# Minibinder substitutions at a cytochrome P460 domain

The most distinctive residue of this site is a histidine that closes a Cys-X-X-Cys-His motif, the usual attachment point for a c-type heme. It belongs to the target, a bacterial cytochrome P460 domain-containing protein. All structures here are computed, and every statement about binding rests on a prediction for the interface rather than on a measurement.

Target sequence: MMRGSRLLTLLGGTLLALSTLPLRPTPAADPVPYPKGYRQWTHIKSMVIQPGHPLFEAFGGIHHIYANPKALTAYQKGAPFPDGSVIVFDLLEAKAEDGALVEGARKVVGVMVKDRRRYASTGGWGFEGFKGDTQERVVQDMNQCFGCHMSAKDTDYVFSRYRP

Starting binder, 77 residues: DEDEDEDMRKFIRLFQKLVRLVKKKRRNGGGDEDDERKVRRAKRELFKHIKKMIKKYGDKLAYPVIMTFPMFDMLLL

The predicted pose of the binder on its target:
Amino acid sequence: MMRGSRLLTLLGGTLLALSTLPLRPTPAADPVPYPKGYRQWTHIKSMVIQPGHPLFEAFGGIHHIYANPKALTAYQKGAPFPDGSVIVFDLLEAKAEDGALVEGARKVVGVMVKDRRRYASTGGWGFEGFKGDTQERVVQDMNQCFGCHMSAKDTDYVFSRYRP
Amino acid sequence: DEDEDEDMRKFIRLFQKLVRLVKKKRRNGGGDEDDERKVRRAKRELFKHIKKMIKKYGDKLAYPVIMTFPMFDMLLL
């Protein structure tokens, strides 16, 4: 059912084609691409999760968040993030060496890509994680990722803040 | 597979509960002992479940939790 003008319906020979146009399906969730060159993007913030933290076994280490230019504008101006925004979560082991914490092996590269048409069912965000340096994809169901990110709707589903 | 989905749904529910309680605590200005107690309990429940999932599924299931990594800033506040 179109809310369009009945004049479009009355344009005759094409009338039935307009009234029978299929509903545009939500685009299938396309794979989120590996964010080539992300280490050259703007660093948003870091955090270290150290031994003693309840989640150290899974998420311990040093993580960095990077944003491409489009995502950075939204971080600086406040949401919403424009289509083409890419946010990267780069998690590495942290090794204690002589009173310093030094980056070790990469554990995962998490990626969020904004594309309202492609990822309509998950708030306009595609989600993926790449294991270590292997580019092996780990997300099976973006709805599971979105289930948590829904809690950040007021900031366009992004939890992190820019640390200038 | 279906057990994995159920564990993930529980993870999401516990996560959403914790975020809701943290937001309520912040709206109340912090310092309400009832708010503090509820947040601490919700954190323990969530972290216990995450540890259980990691032990049960290992790296295979780490990625749904990984997509919540930006939340650590909020949870550690």

The histidine is target His149. In the starting model, binder helix 1 lies along the target helix that carries it, from Gln144 to Ser151. Binder helix 2 covers target Pro54, Leu55 and Ala58, while helix 3 and the loop after it reach target Phe59, Phe89, Val108 and Phe159. Each variant is made from the current lead, initially the starting binder, and compared with it. Substitutions are always in the binder.

1. Lys51 to Asn in helix 2, with Phe72 to Val in the loop, leaves predicted affinity about the same. Lys51 rests against target Pro54, and Asn hydrogen-bonds to that residue's backbone instead. Phe72 covers target Leu55 and Phe59, whereas the smaller Val meets target Met47. Both positions find a replacement contact, which may be why little changes. The starting binder remains the lead.

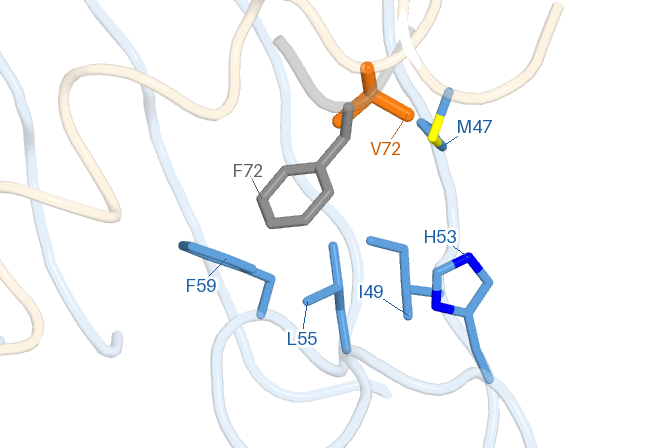
Phe72 to Val near target Met47, Leu55 and Phe59, with the old side chain in gray, the new one in orange and target residues in blue. Dashes in these pictures mark polar contacts in a single prediction; some don't hold up in repeat predictions, and the text doesn't count them.

2. With Tyr63 to Phe and Val65 to Ile, both in helix 3, the variant ranks about level with the lead. Phe63 keeps the tyrosine's contact with target Val138 and adds target Val108, while Ile65 sits against target Phe59 as Val did. In this pose the tyrosine hydroxyl appears dispensable and the extra carbon at 65 seems to add little. Neither substitution is kept.

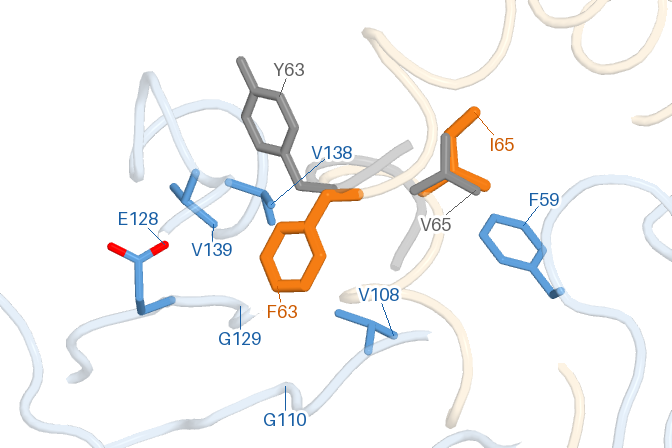
Tyr63 to Phe and Val65 to Ile among target Phe59, Val108 and Val138.

3. Phe11 to Val in helix 1, plus Met67 to Ile and Phe69 to Arg in helix 3, is predicted to destabilize the complex severely. In the lead, Phe11 touches target Cys148, Met67 lies against target Phe127 and Cys145, and Phe69 meets target Phe59 and Phe89. The variant cannot be placed reliably, so its contacts are unknown. A charge between aromatic rings is a plausible liability, but the two changes in hydrophobic shape could also contribute. The lead is unchanged.

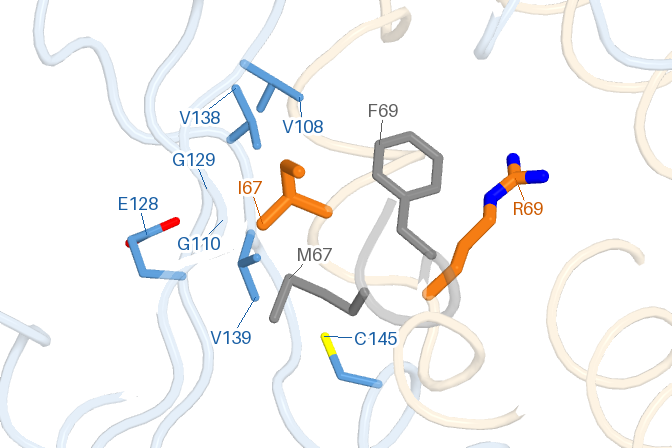
Met67 to Ile and Phe69 to Arg, with the variant laid onto the earlier design's pose, near target Val108, Val138 and Cys145.

4. Asp5 to Asn in helix 1, Pro64 to Met in helix 3 and Met71 to Gly in the loop together give higher predicted affinity. Their own contacts explain little: position 5 only grazes target Gln144 in either form, position 64 trades a faint contact there for one with target Phe59, and Gly71 gives up most of the methionine's contact with target Phe159. The binder shifts, however, bringing its Lys60 against target Gln140 and its Ala62 against target Val108 and Val138. Removing a proline from helix 3 and adding a flexible glycine may permit this reseating. All three substitutions pass into the new lead.

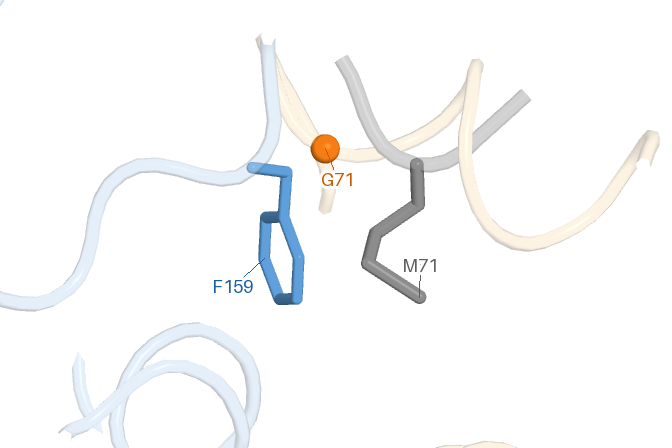
Met71 to Gly beside target Phe159.

5. The variant carrying Phe47 to Val and Ile50 to Tyr in helix 2, and Tyr63 to Arg in helix 3, ranks lower. In the current lead, Tyr63 lies along target Val138 to Gln140 and hydrogen-bonds to target Gln144 and the Asp141 backbone; Arg makes no lasting contact. Val47 retains target Pro54 but loses Leu55, and Tyr50 leaves that same leucine for target Glu57 and Ala58 as the pose moves. Losing the ring at 63 and uncovering the leucine are both likely costs. The variant is dropped.

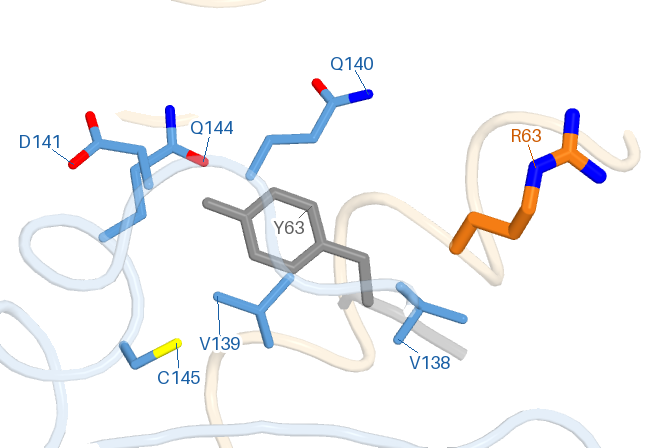
Tyr63 to Arg beside target Val138 to Asp141 and Gln144.

6. Thr68 to Ser and Phe69 to Met in helix 3, with Phe72 to Ala in the loop, make no appreciable difference to predicted affinity. In the current lead, Phe69 sits deep among target Val88, Phe89 and Gly110 to Met112, with its backbone hydrogen-bonded to target His149. As the binder shifts, Met69 lies against target Phe59 instead. Ser68 settles on target Cys148, which Thr only brushed, and Ala72 exchanges target Ile49, Leu55 and Phe59 for Phe159. Gains and losses appear to cancel, and the lead stands.

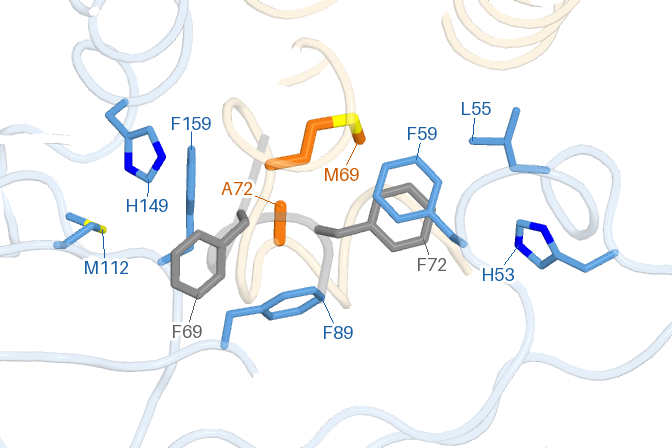
Phe69 to Met and Phe72 to Ala near target Phe59, Phe89, His149 and Phe159.

7. Combining Gln16 to Met in helix 1, Phe69 to Met in helix 3 and Leu76 to Val in the loop makes predicted affinity much lower. Met16 cannot replace the glutamine's side-chain hydrogen bond to the backbone of target Gly147. Met69 keeps target Phe89 and the His149 bond but leaves the rest of its pocket. Val76 still reaches target Met47 but falls short of Ile49 and His53. Since Met69 is tolerated in variant 6, the losses at 16 and 76 probably matter, although the setting differs. None of the three is retained.

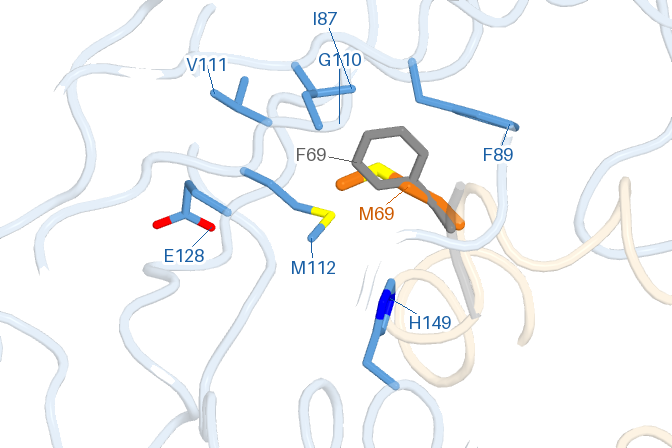
Phe69 to Met near target Phe89, Gly110, Met112 and His149.

8. Val19 to Ile in helix 1 and Asp73 to Tyr in the loop are predicted to destabilize the complex. Position 19 touches target Ser151 either way. Tyr73 keeps target Met47 and hydrogen-bonds to target His63, but it forfeits the aspartate's salt bridge with target Lys45. The pose also moves, and binder helix 2 loses contacts with target Pro54, Leu55 and Ala58. The charge pair may help hold the binder in place. The lead stays as it is.

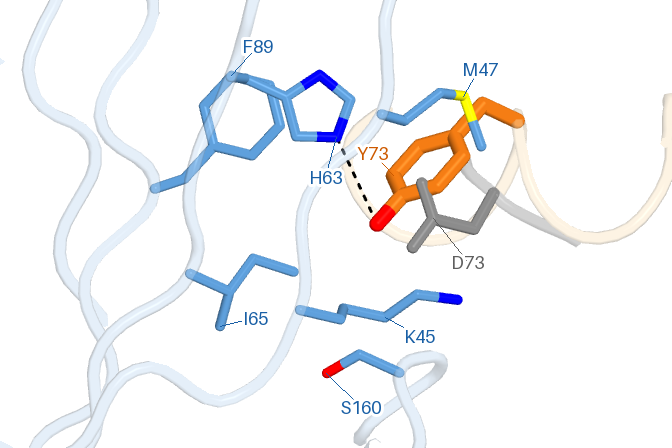
Asp73 to Tyr near target Lys45, Met47 and His63.

9. Predicted affinity is lower with Ile50 to Val in helix 2 and Phe69 to Ile in helix 3. Val50 still touches target Leu55, so the clearer change is at 69, where Ile keeps only target Phe89 from the pocket and the backbone bond to target His149 disappears. A short, beta-branched side chain probably fills this space less well than the ring, though its effect is not isolated. The pair is discarded.

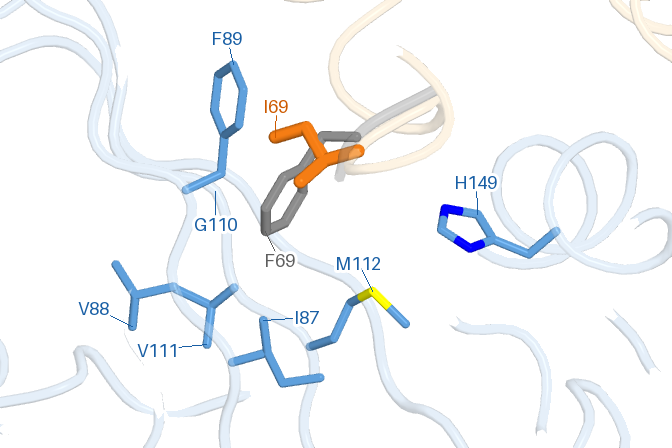
Phe69 to Ile near target Val88, Phe89, Met112 and His149.

10. Phe47 to Leu in helix 2, together with Ala62 to Ile and Ile66 to Arg in helix 3, ranks far below the current lead. Ile66 occupies a nonpolar spot by target Val108, Gly129 and Val139. Arg keeps the first of these and hydrogen-bonds to the backbone of target Ala58, but it brings a positive charge close to target Lys107, where repulsion is likely. In the shifted pose, Ile62 meets target Ala58 rather than Val108 and Val138, and Leu47 loses target Leu55 while scarcely reaching Pro54. Nothing is carried forward.

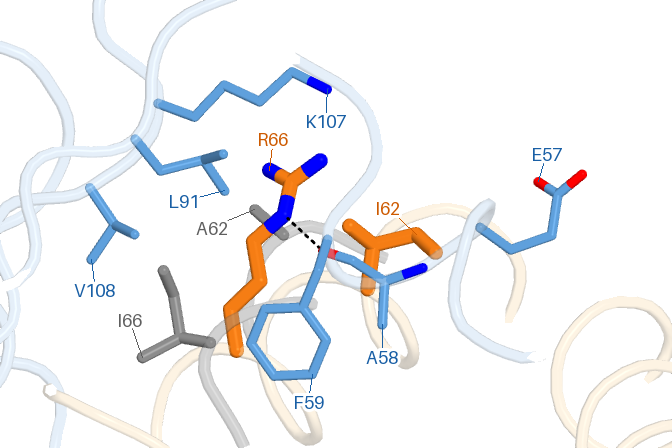
Ile66 to Arg and Ala62 to Ile, with the old binder laid onto the new pose, near target Ala58, Lys107 and Val108.

11. Thr68 to Ser in helix 3, with Pro70 to Ala and Phe72 to Ala in the loop, is predicted to stabilize the complex. Ser68 closes in on target Cys148, and Ala72 moves from the Leu55 and Phe59 patch of the target to Phe159. Ala70 keeps the proline's contact with target Phe89 but not with target Ile65. The binder shifts, and its Met64 gains target Val139. Variant 6 shares two of these substitutions without a gain, so freeing the backbone at 70 may help, though the two variants also differ at 69. This variant becomes the lead.

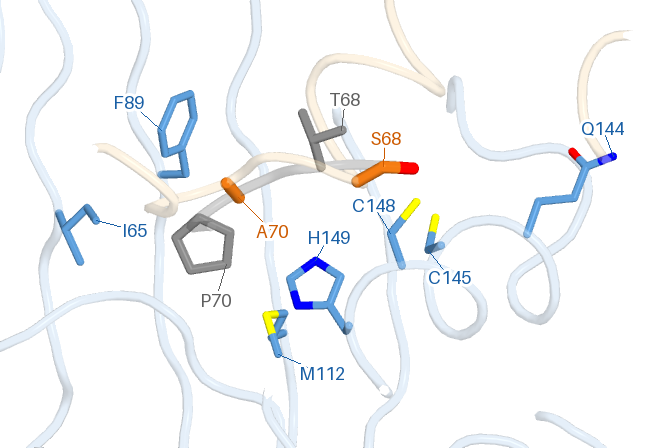
Pro70 to Ala and Thr68 to Ser near target Ile65, Phe89, Cys148 and His149.

12. Ile50 to Trp and Lys51 to Phe in helix 2, plus Phe69 to Leu in helix 3, give sharply lower predicted affinity. Trp50 keeps target Leu55 and adds Ala58, and Phe51 stays on target Pro54. Leu69 touches target Phe59, as Phe69 does in the current lead. Elsewhere, binder Lys60 loses target Gln140 and binder Leu76 loses its backbone bond to target His53, but other contacts form. The contacts do not account for so large a drop. The lead is retained.

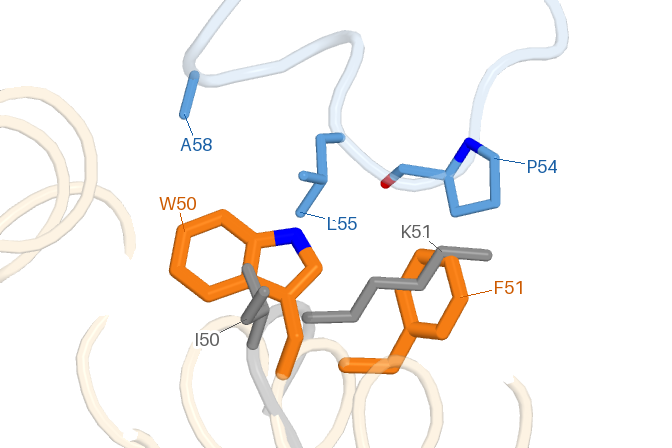
Ile50 to Trp and Lys51 to Phe over target Pro54, Leu55 and Ala58.

13. A variant with Asn5 to Asp in helix 1, and Met64 to Ala and Ile66 to Thr in helix 3, ranks lower. Asp5 loses an already marginal contact with target Gln144. Met64 spans target Val139 and Gln144, whereas Ala only skims the latter. Ile66 now nestles among target Ala58, Phe59, Phe89 and Val108, and the smaller, more polar Thr holds only Phe59. Reduced hydrophobic burial along helix 3 is the likely cause, and the variant is set aside.

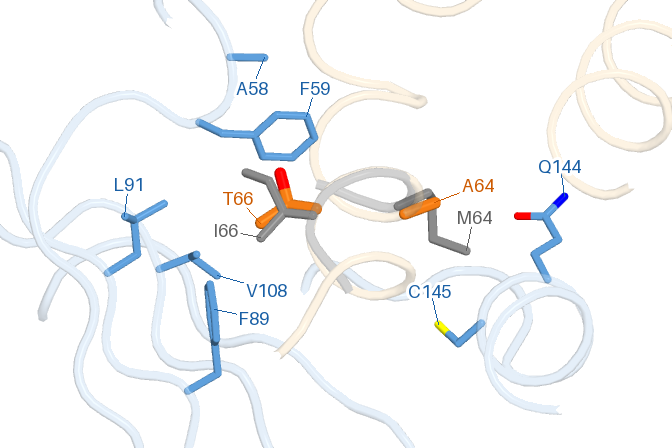
Ile66 to Thr and Met64 to Ala near target Phe59, Phe89, Val108 and Gln144.

14. With Ala62 to Lys and Phe69 to Met, both in helix 3, predicted affinity is higher. Ala62 has no stable partner in the current lead, while the long Lys side chain lies against target Glu57 and Ala58. Its charge may suit the glutamate, although no salt bridge is seen. Met69 keeps the contact with target Phe59, and binder Met67 gains target Val108 and Val139. Given the mixed results for Met69, its value probably depends on its surroundings. Both substitutions enter the lead.

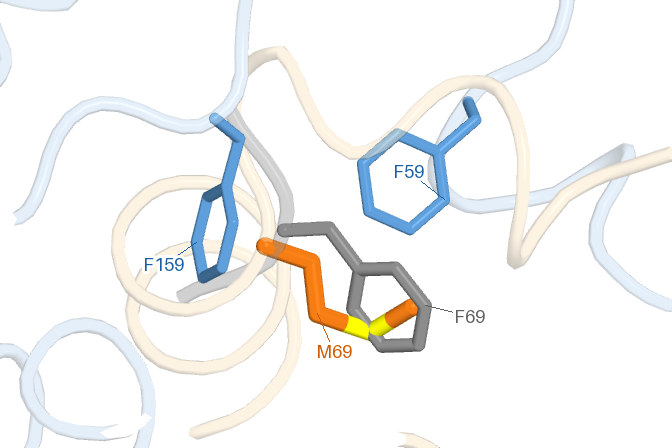
Phe69 to Met near target Phe59 and Phe159.

15. Phe11 to Thr and Ile12 to Ala in helix 1, with Lys62 to Tyr in helix 3, are predicted to destabilize the complex. Thr11 hardly reaches target Cys148, which the ring covered, and Ala12 keeps target Gly147 but loses Gln144. Tyr62 gives up target Glu57 and hydrogen-bonds to target Lys107 and the Ala58 backbone, while binder Ile66 loses target Ala58 and Phe89. The new polar contacts apparently do not make up for the thinner packing. The lead does not change.

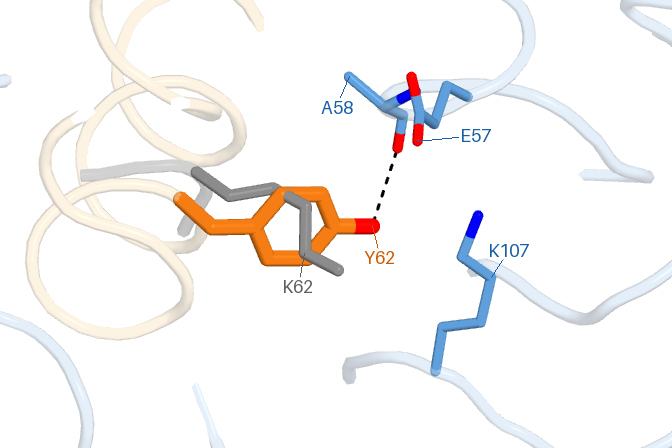
Lys62 to Tyr near target Glu57, Ala58 and Lys107.

The best design overall is variant 14, which accumulates Asn5, Lys62, Met64, Ser68, Met69, Ala70, Gly71 and Ala72. It ranks far higher than the starting binder, and its interface is predicted with confidence.

Final binder: DEDENEDMRKFIRLFQKLVRLVKKKRRNGGGDEDDERKVRRAKRELFKHIKKMIKKYGDKLKYMVIMSMAGADMLLL

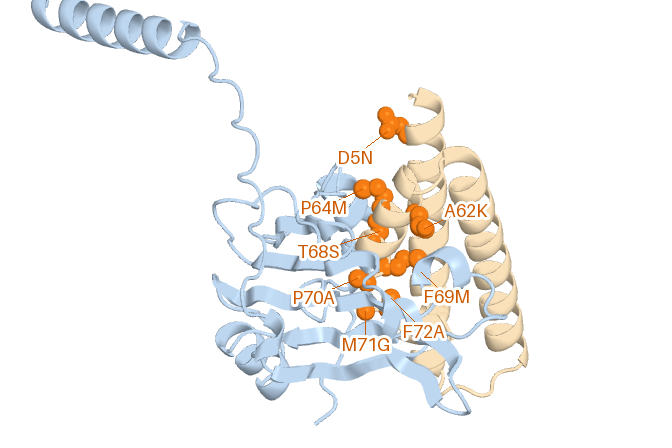
The whole final complex, with the target in pale blue, the binder in pale orange and side chains that differ from the start as orange spheres.

## What the predictions favor

Because substitutions come in groups, these preferences are inferences. At the center, the predictions favor a largely hydrophobic helix 3: an aromatic ring at binder position 63 by target Val138, Met64 by target Val139, Ile66 against target Phe59 and Phe89, and Met67 by target Val108. The backbone at binder positions 67 and 68 hydrogen-bonds to target His149. Lys suits position 62 beside target Glu57, and position 69 accepts Phe or, in some settings, Met. Small residues at 68 and 70 to 72, without prolines at 64 and 70, accompany the better predicted fit.

Around this center, the predictions favor keeping binder Phe11 and Ile12 against the target's cysteine-bearing helix, and Gln16 bonded to target Gly147. They also favor binder Phe47 and Ile50 over target Leu55, Asp73 paired with target Lys45, and Leu76 reaching target Ile49. The changes to avoid are those found only in lower-ranking variants: Arg at 63, 66 or 69, smaller side chains at 11, 12, 47, 66 or 76, bulky aromatics at 50, and loss of the polar partners at 16 and 73.